Target, a DUF4160 domain-containing protein from Longimicrobium: MPVVLREDGWKFVIYPNDHPPPHVHVRRAGGIRVKVLLPHSGESVRIVWFRDGPPLEAARAGLLVEKHADVLLAAWERIHGLP

Starting binder, a nanobody (VHH) of 124 residues: QVQLVESGGGLVQAGGSLRLSCAASERTSKYMLQGWFRQAPGKEREFVAAIFTRFVFTDYADSVKGRFTISRDNNKNTISLQMNSLKPEDTAVYYCAAYRLDVEMLDLEEFEHWGQGTQVTVSS

Backbone model:
Amino acid sequence: MPVVLREDGWKFVIYPNDHPPPHVHVRRAGGIRVKVLLPHSGESVRIVWFRDGPPLEAARAGLLVEKHADVLLAAWERIHGLP
Amino acid sequence: QVQLVESGGGLVQAGGSLRLSCAASERTSKYMLQGWFRQAPGKEREFVAAIFTRFVFTDYADSVKGRFTISRDNNKNTISLQMNSLKPEDTAVYYCAAYRLDVEMLDLEEFEHWGQGTQVTVSS
């Protein structure tokens, strides 16, 4: 499973066959799953959708992505062959 | 301390519209989640709509999807709830709320700030 970062029970997953724009799947075991757009081309972090959890947990996942945006974007570029 | 004040409530016939506003005593840009809840007599307070100001994300209770729209004023001290196609079951006191999430804690925090509420009554 392509987990690129773990923090406090959260997993950050980037799939090799996903399509642009750059994004990450954020989840907790037995809990919320969130798709989050990474900051790209002047666009800020944005929550695309979430499942299996409350809106407040989705917002928390978005904040975690924002906190780790540089690491996650570098991981996206590495996995998808961008310089 | 932030104070939230709701306005725009009133009596309206079924099928009608109302627009609620929530004014904040200071800028609310530091709050990650702002939203509306409602409580009918004898029932628990229930979620209606939320806006995640940092992430440009909105969410709605299933019972109001397609009829209600949450929005934020350009001056950013006010959120609004446009309520269309109102039904008698929408009758309730509507409360504005604001939450600030702490990324470092990763726990949900309950209620940071609530307004006093505004009555919406929908007659048939």

The site combines a helical stretch of the target (P55, L56, A58, A59, R60, G62, L63 and E66) with strand residues R46, I47 and F50 and loop residue V45. It is largely hydrophobic, with a few charges, and the starting binder meets it mainly through CDR2 and CDR3. Numbering is sequential along each chain and follows no antibody scheme.

All structures and outcomes here are computed, and none is measured in an assay. Each mutant is made from the best design so far, called the working design, and compared with it.

## Mutant 1

Hypothetically, would V103T make this nanobody worse at binding the target or better?

Prediction: Neither, so the working design stays. Binder V103, in CDR3, rests against target L63, while the similarly sized but more polar threonine makes no lasting contact. Binder L106 also loses its packing against target R60. Both contacts appear dispensable.

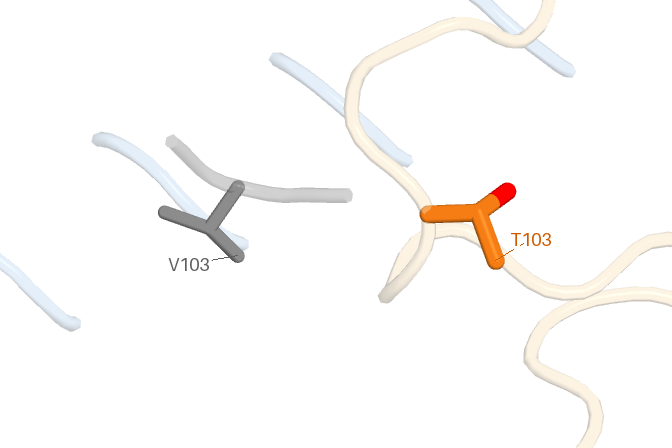
V103T, with the old side chain in gray overlaid on the new in orange; target residues, blue in close-ups, are too distant to be drawn here. In every panel, a dashed line is a polar contact in that particular model; a bond that most other predictions lack is treated as absent in the text.

## Mutant 2

Does F52S weaken or strengthen the modelled association with the target?

Prediction: It strengthens it greatly, and F52S joins the working design. Binder F52, in CDR2, touches target A59, whereas serine has no stable partner. The gains come elsewhere: binder M32 reaches target A59, binder L33 reaches target P55, and binder F55 forms a backbone-to-backbone hydrogen bond with target I47. Binder L106 stops packing against target R60. The bulky ring may have kept its neighbours from settling onto the target.

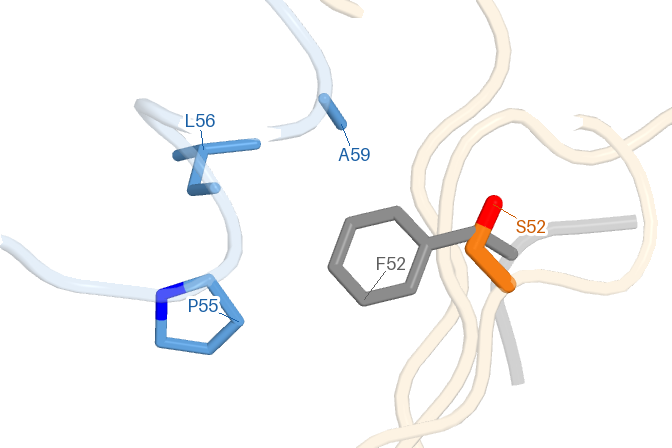
F52S beside target P55, L56 and A59.

## Mutant 3

Is R54N/D59F expected to be a stronger or weaker binder than the working design?

Prediction: Much weaker. In CDR2, binder R54 forms a salt bridge with target E66, and binder D59 lies against target F50 and P55. The mutant cannot be placed reliably on the target. Losing the positive charge or adding a bulky ring could each be responsible.

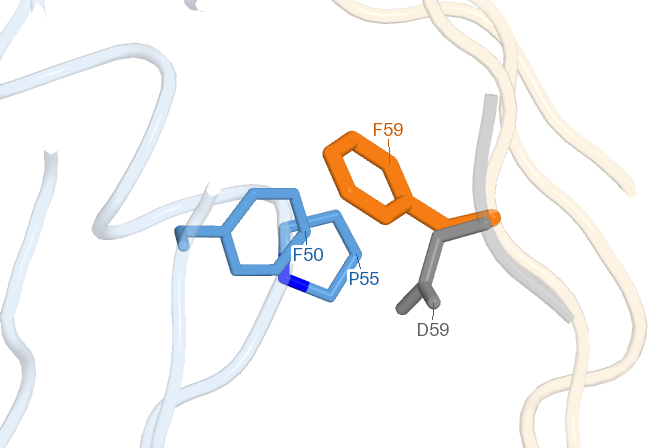
D59F overlaid on the earlier pose, with target F50 and P55.

## Mutant 4

Would R54M/F55Q make predicted binding worse or better?

Prediction: Far worse, with no dependable bound arrangement. Binder F55, in CDR2, contacts target V45, I47, A59, G62, L63 and E66, a mostly nonpolar surface that probably suits glutamine poorly. Methionine also cannot replace the salt bridge from binder R54 to target E66, so the blame may be shared.

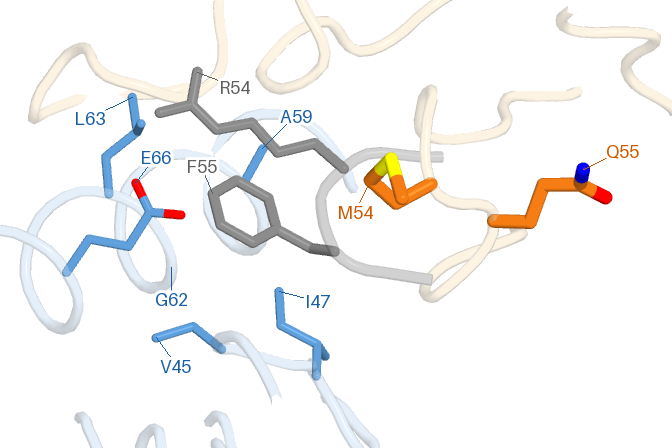
R54M/F55Q overlaid on the earlier pose, with target V45, I47, A59, G62, L63 and E66.

## Mutant 5

Does F55W/F57P loosen or tighten the computed association?

Prediction: It loosens it severely. Binder F55 spans the target's helix and strand, while binder F57, also in CDR2, meets target I47, F50 and P55. The mutant has no well-defined position. Tryptophan may be too large, and proline both removes a ring face and restricts the backbone.

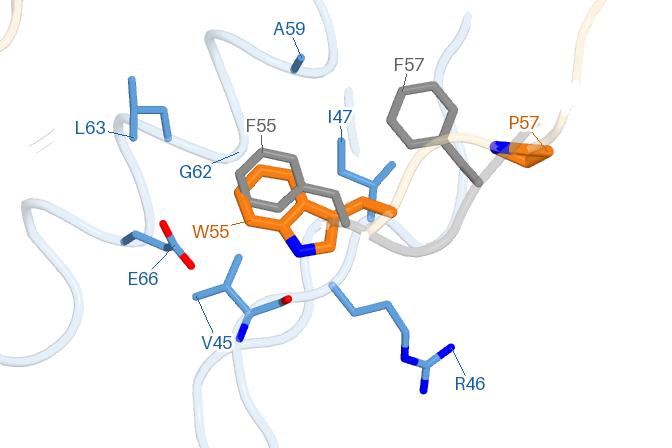
F55W/F57P near target residues including V45, I47, A59 and L63.

## Mutant 6

Is F55W/F57Y modelled as a stronger or weaker binder than the working design?

Prediction: Far weaker. Both binder positions stay aromatic, yet no convincing complex replaces the one in which the phenylalanines share target I47. Aromatic character alone seems insufficient, perhaps because each new ring adds size and a polar group.

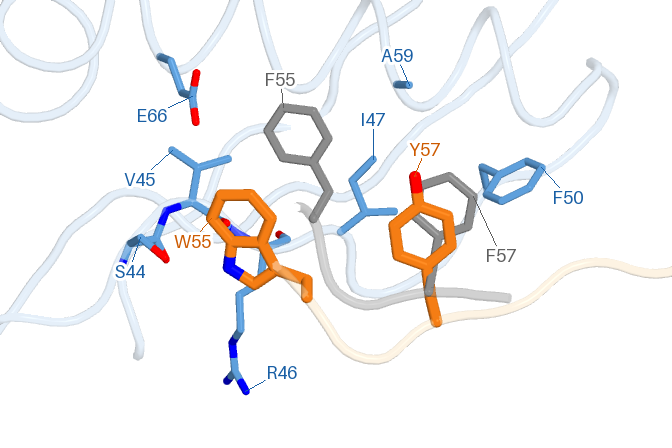
F55W/F57Y overlaid on the earlier pose, near target residues including V45, I47, F50 and A59.

## Mutant 7

Hypothetically, would F57L alone make binding worse or better?

Prediction: Much worse. Leucine keeps the position hydrophobic, but the binder's placement becomes uncertain. This single mutation suggests that target I47, F50 and P55 need the broad, flat face of phenylalanine, a shape that generally fits well against aromatic and proline rings.

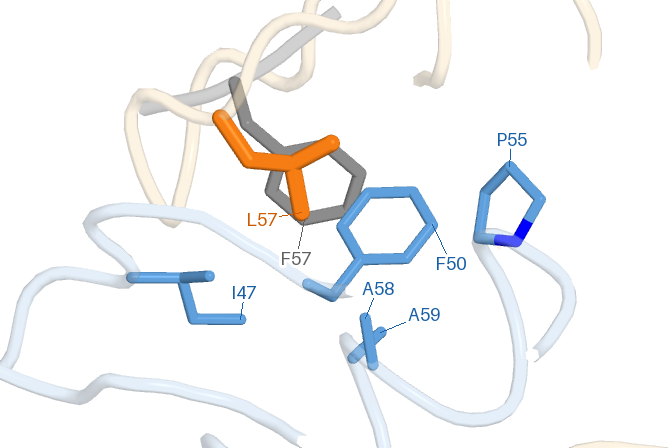
F57L with target I47, F50, P55, A58 and A59.

## Mutant 8

Does A50W/F57V weaken or strengthen the predicted association?

Prediction: It weakens it sharply, leaving no trustworthy pose. Binder A50, in CDR2, and binder F57 both touch target P55. Tryptophan could crowd that spot, while valine is probably too short to cover target I47 and F50 as well. The two effects cannot be separated here.

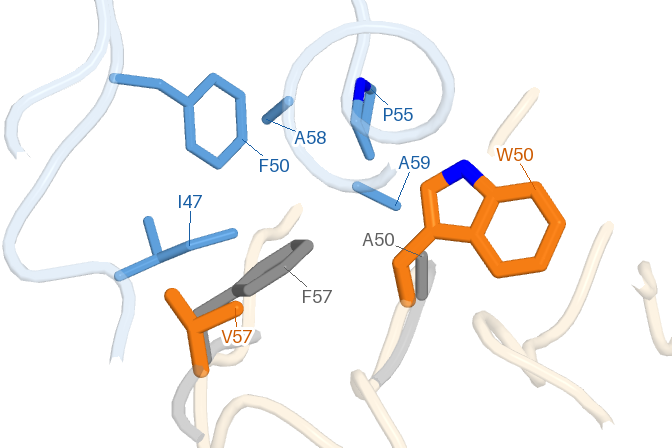
A50W/F57V with target I47, F50, P55, A58 and A59.

## Mutant 9

Is F57N expected to bind more strongly or more weakly than the working design?

Prediction: Much more weakly, with no clear binding mode. A small polar amide replaces the binder's ring against target I47, F50 and P55, plausibly sacrificing both shape and hydrophobic burial.

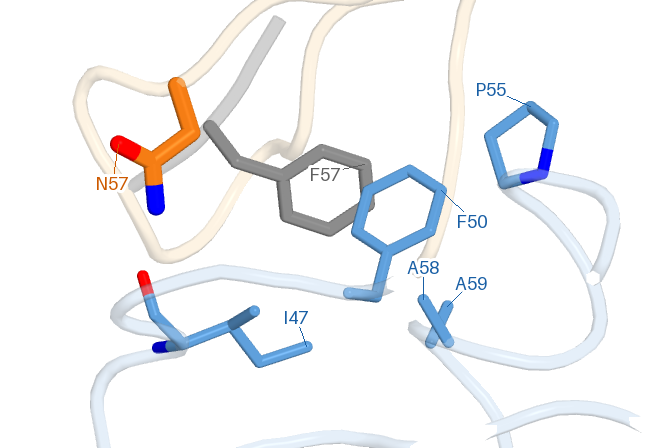
F57N overlaid on the earlier pose, with target I47, F50, P55, A58 and A59.

## Mutant 10

Would D102L make modelled binding worse or better?

Prediction: Neither better nor worse, and the mutation is not kept. At this CDR3 position, neither aspartate nor leucine holds a contact with the target, which is consistent with the lack of effect.

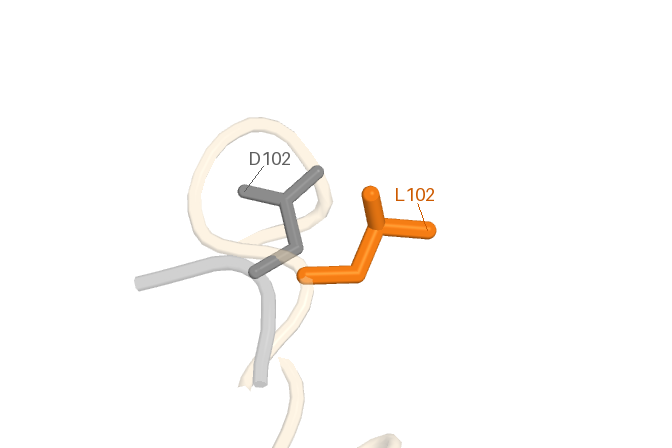
D102L, with no target residue near enough to be drawn.

## Mutant 11

Does F57L/E110N weaken or strengthen the computed association?

Prediction: It weakens it greatly. Binder L57 keeps target F50 and P55 but trades I47 for A58. In CDR3, binder E110 touches target L56 and forms a salt bridge with target R60, and asparagine does neither. The pose shifts: binder R54 gains a hydrogen bond to the backbone of target V45, but binder M32 leaves target A59 and L63, and binder L33 leaves target P55. F57L is already very damaging alone, so the lost salt bridge need not be the cause.

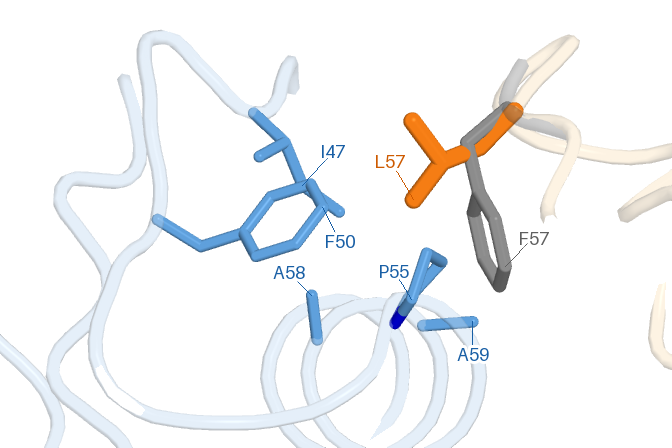
F57L, with the old binder overlaid on the new pose, near target I47, F50, P55, A58 and A59.

## Mutant 12

Is F57I predicted to be a stronger or weaker binder than the working design?

Prediction: Far weaker, and its place on the target is unresolved. Isoleucine is hydrophobic, but its branched chain apparently cannot reproduce the fit of binder F57 against target I47, F50 and P55.

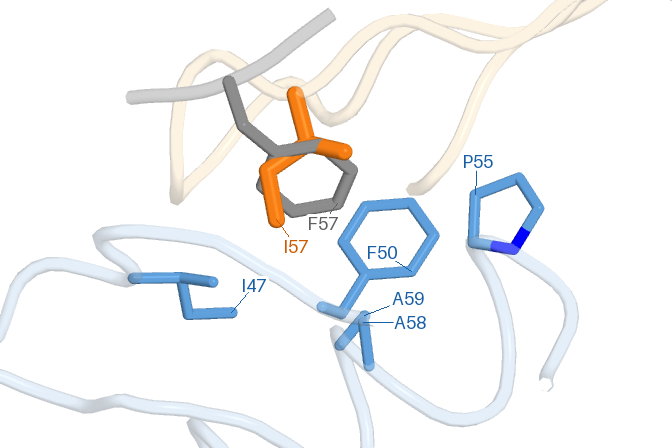
F57I with target I47, F50, P55, A58 and A59.

## Mutant 13

Hypothetically, would F55Y/F57Y make binding worse or better?

Prediction: Much worse. Each binder ring gains only a hydroxyl, yet no reliable complex emerges. The mostly nonpolar surface around target I47 may lack room or hydrogen-bond partners for these groups. Neither tyrosine is tried alone, so either or both may be at fault.

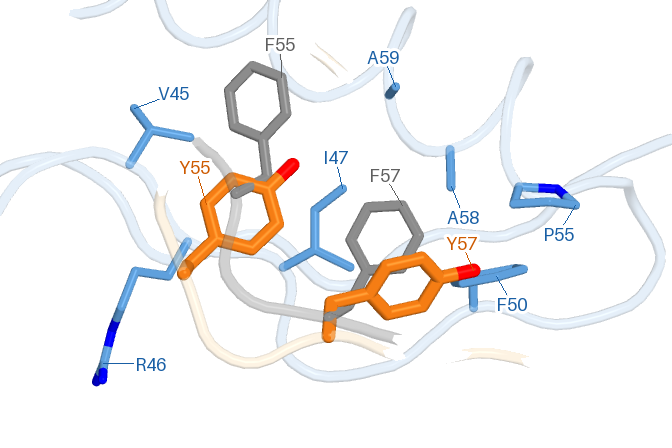
F55Y/F57Y overlaid on the earlier pose, near target residues including V45, I47, F50 and P55.

## Mutant 14

Does F55R loosen or tighten the modelled association?

Prediction: It loosens it severely, and the pose becomes uncertain. Arginine could in principle pair with target E66, but binder F55 also covers target V45, I47, A59, G62 and L63. Burying a charge there probably costs more than such a pairing would repay.

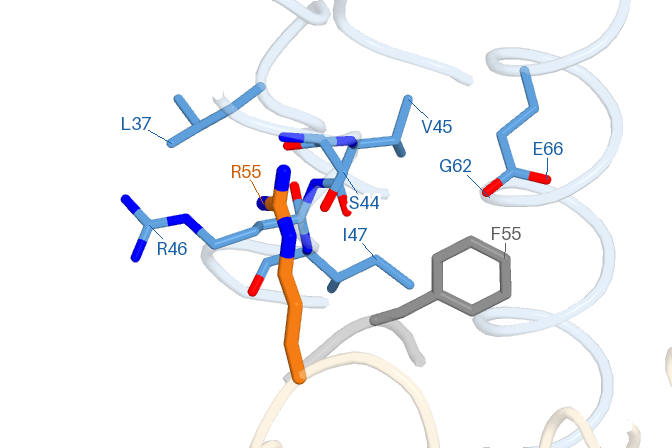
F55R overlaid on the earlier pose, near target residues including V45, I47, G62 and E66.

## Mutant 15

Is L101T/E110R expected to be a stronger or weaker binder than the working design?

Prediction: Stronger, and both CDR3 mutations join F52S in the working design. Binder T101 keeps the contact that leucine makes with target L63. Binder R110 has no persistent partner, giving up glutamate's contact with target L56 and its salt bridge with target R60. These contacts do not explain the gain, and neither mutation can be credited separately.

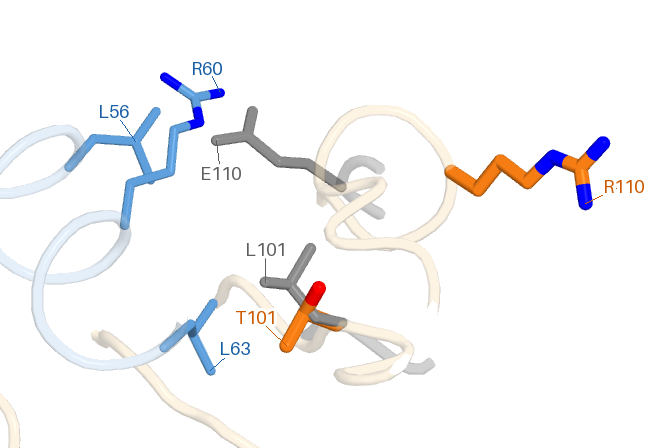
L101T/E110R with target L56, R60 and L63.

## Mutant 16

Would D102L, now alongside T101 and R110, make predicted binding worse or better?

Prediction: Far worse. Binder D102 still has no steady hold on the target, so direct contacts do not explain why the mutant lacks a credible pose. The same mutation is neutral in mutant 10, which suggests that aspartate matters to the shape or charge balance of the altered CDR3.

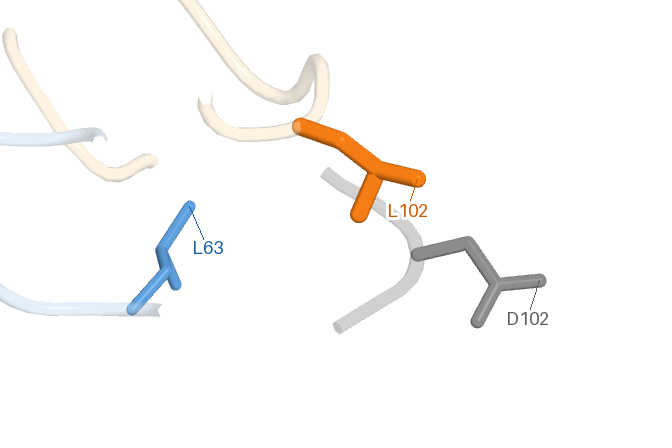
D102L overlaid on the earlier pose, with target L63.

## Mutant 17

Does F57L weaken or strengthen the computed association in this working design?

Prediction: It weakens it greatly. Binder L57 retains target F50 and P55 and adds A58 and A59, but loses I47. As the pose shifts, binder L33 meets target L63, binder A50 meets target L56, and binder R54 hydrogen-bonds to the backbone of target V45. Meanwhile, binder M32 leaves target A59, and binder L33 and F47 leave target P55. The new contacts apparently cannot make up for the seating that phenylalanine provides.

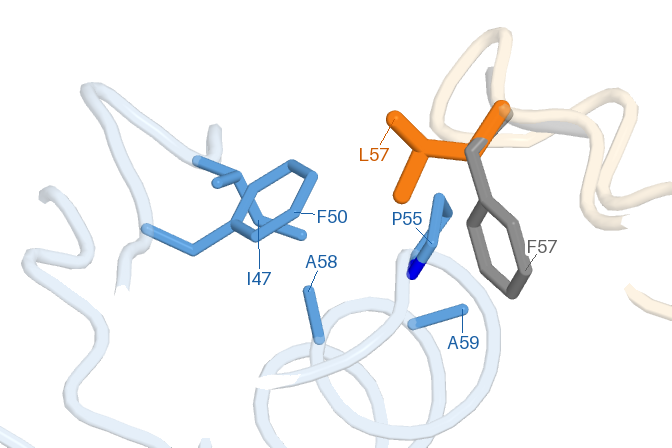
F57L, with the old binder overlaid on the new pose, beside target I47, F50, P55, A58 and A59.

## What does this target want from a binder?

The best design overall is F52S/L101T/E110R, predicted to bind far better than the starting nanobody, with a confidently modelled interface.

Its sequence: QVQLVESGGGLVQAGGSLRLSCAASERTSKYMLQGWFRQAPGKEREFVAAISTRFVFTDYADSVKGRFTISRDNNKNTISLQMNSLKPEDTAVYYCAAYRTDVEMLDLERFEHWGQGTQVTVSS

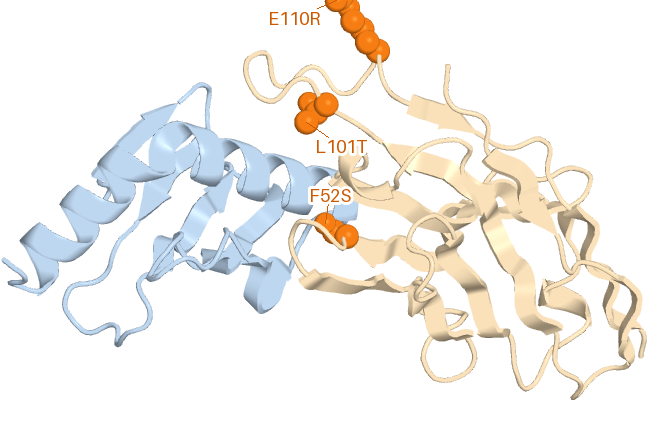
The whole final complex, with the target in pale blue, the binder in pale orange and the side chains that differ from the start as orange spheres.

The predictions favor an interface built around two CDR2 phenylalanines. Binder F55 covers the patch around target V45, I47, A59 and L63 and hydrogen-bonds to the I47 backbone, while binder F57 covers target I47, F50 and P55. Around them, binder R54 pairs with target E66, and binder L33, F47, A50 and D59 surround target P55. Binder M32 and T101 meet target L63, and binder Y99 and L108 meet target L56.

They also favor a small serine over phenylalanine at binder position 52, and T101 with R110 as a pair, with D102 retained beside them. Keeping binder A50, R54 and D59 is prudent, although each is changed only in combination.

Above all, the predictions argue against replacing binder F55 or F57: every mutant that does so fares far worse, whether the substitute is polar, charged, aliphatic or another aromatic. They also caution against assuming that a position is free to change because it makes no target contact.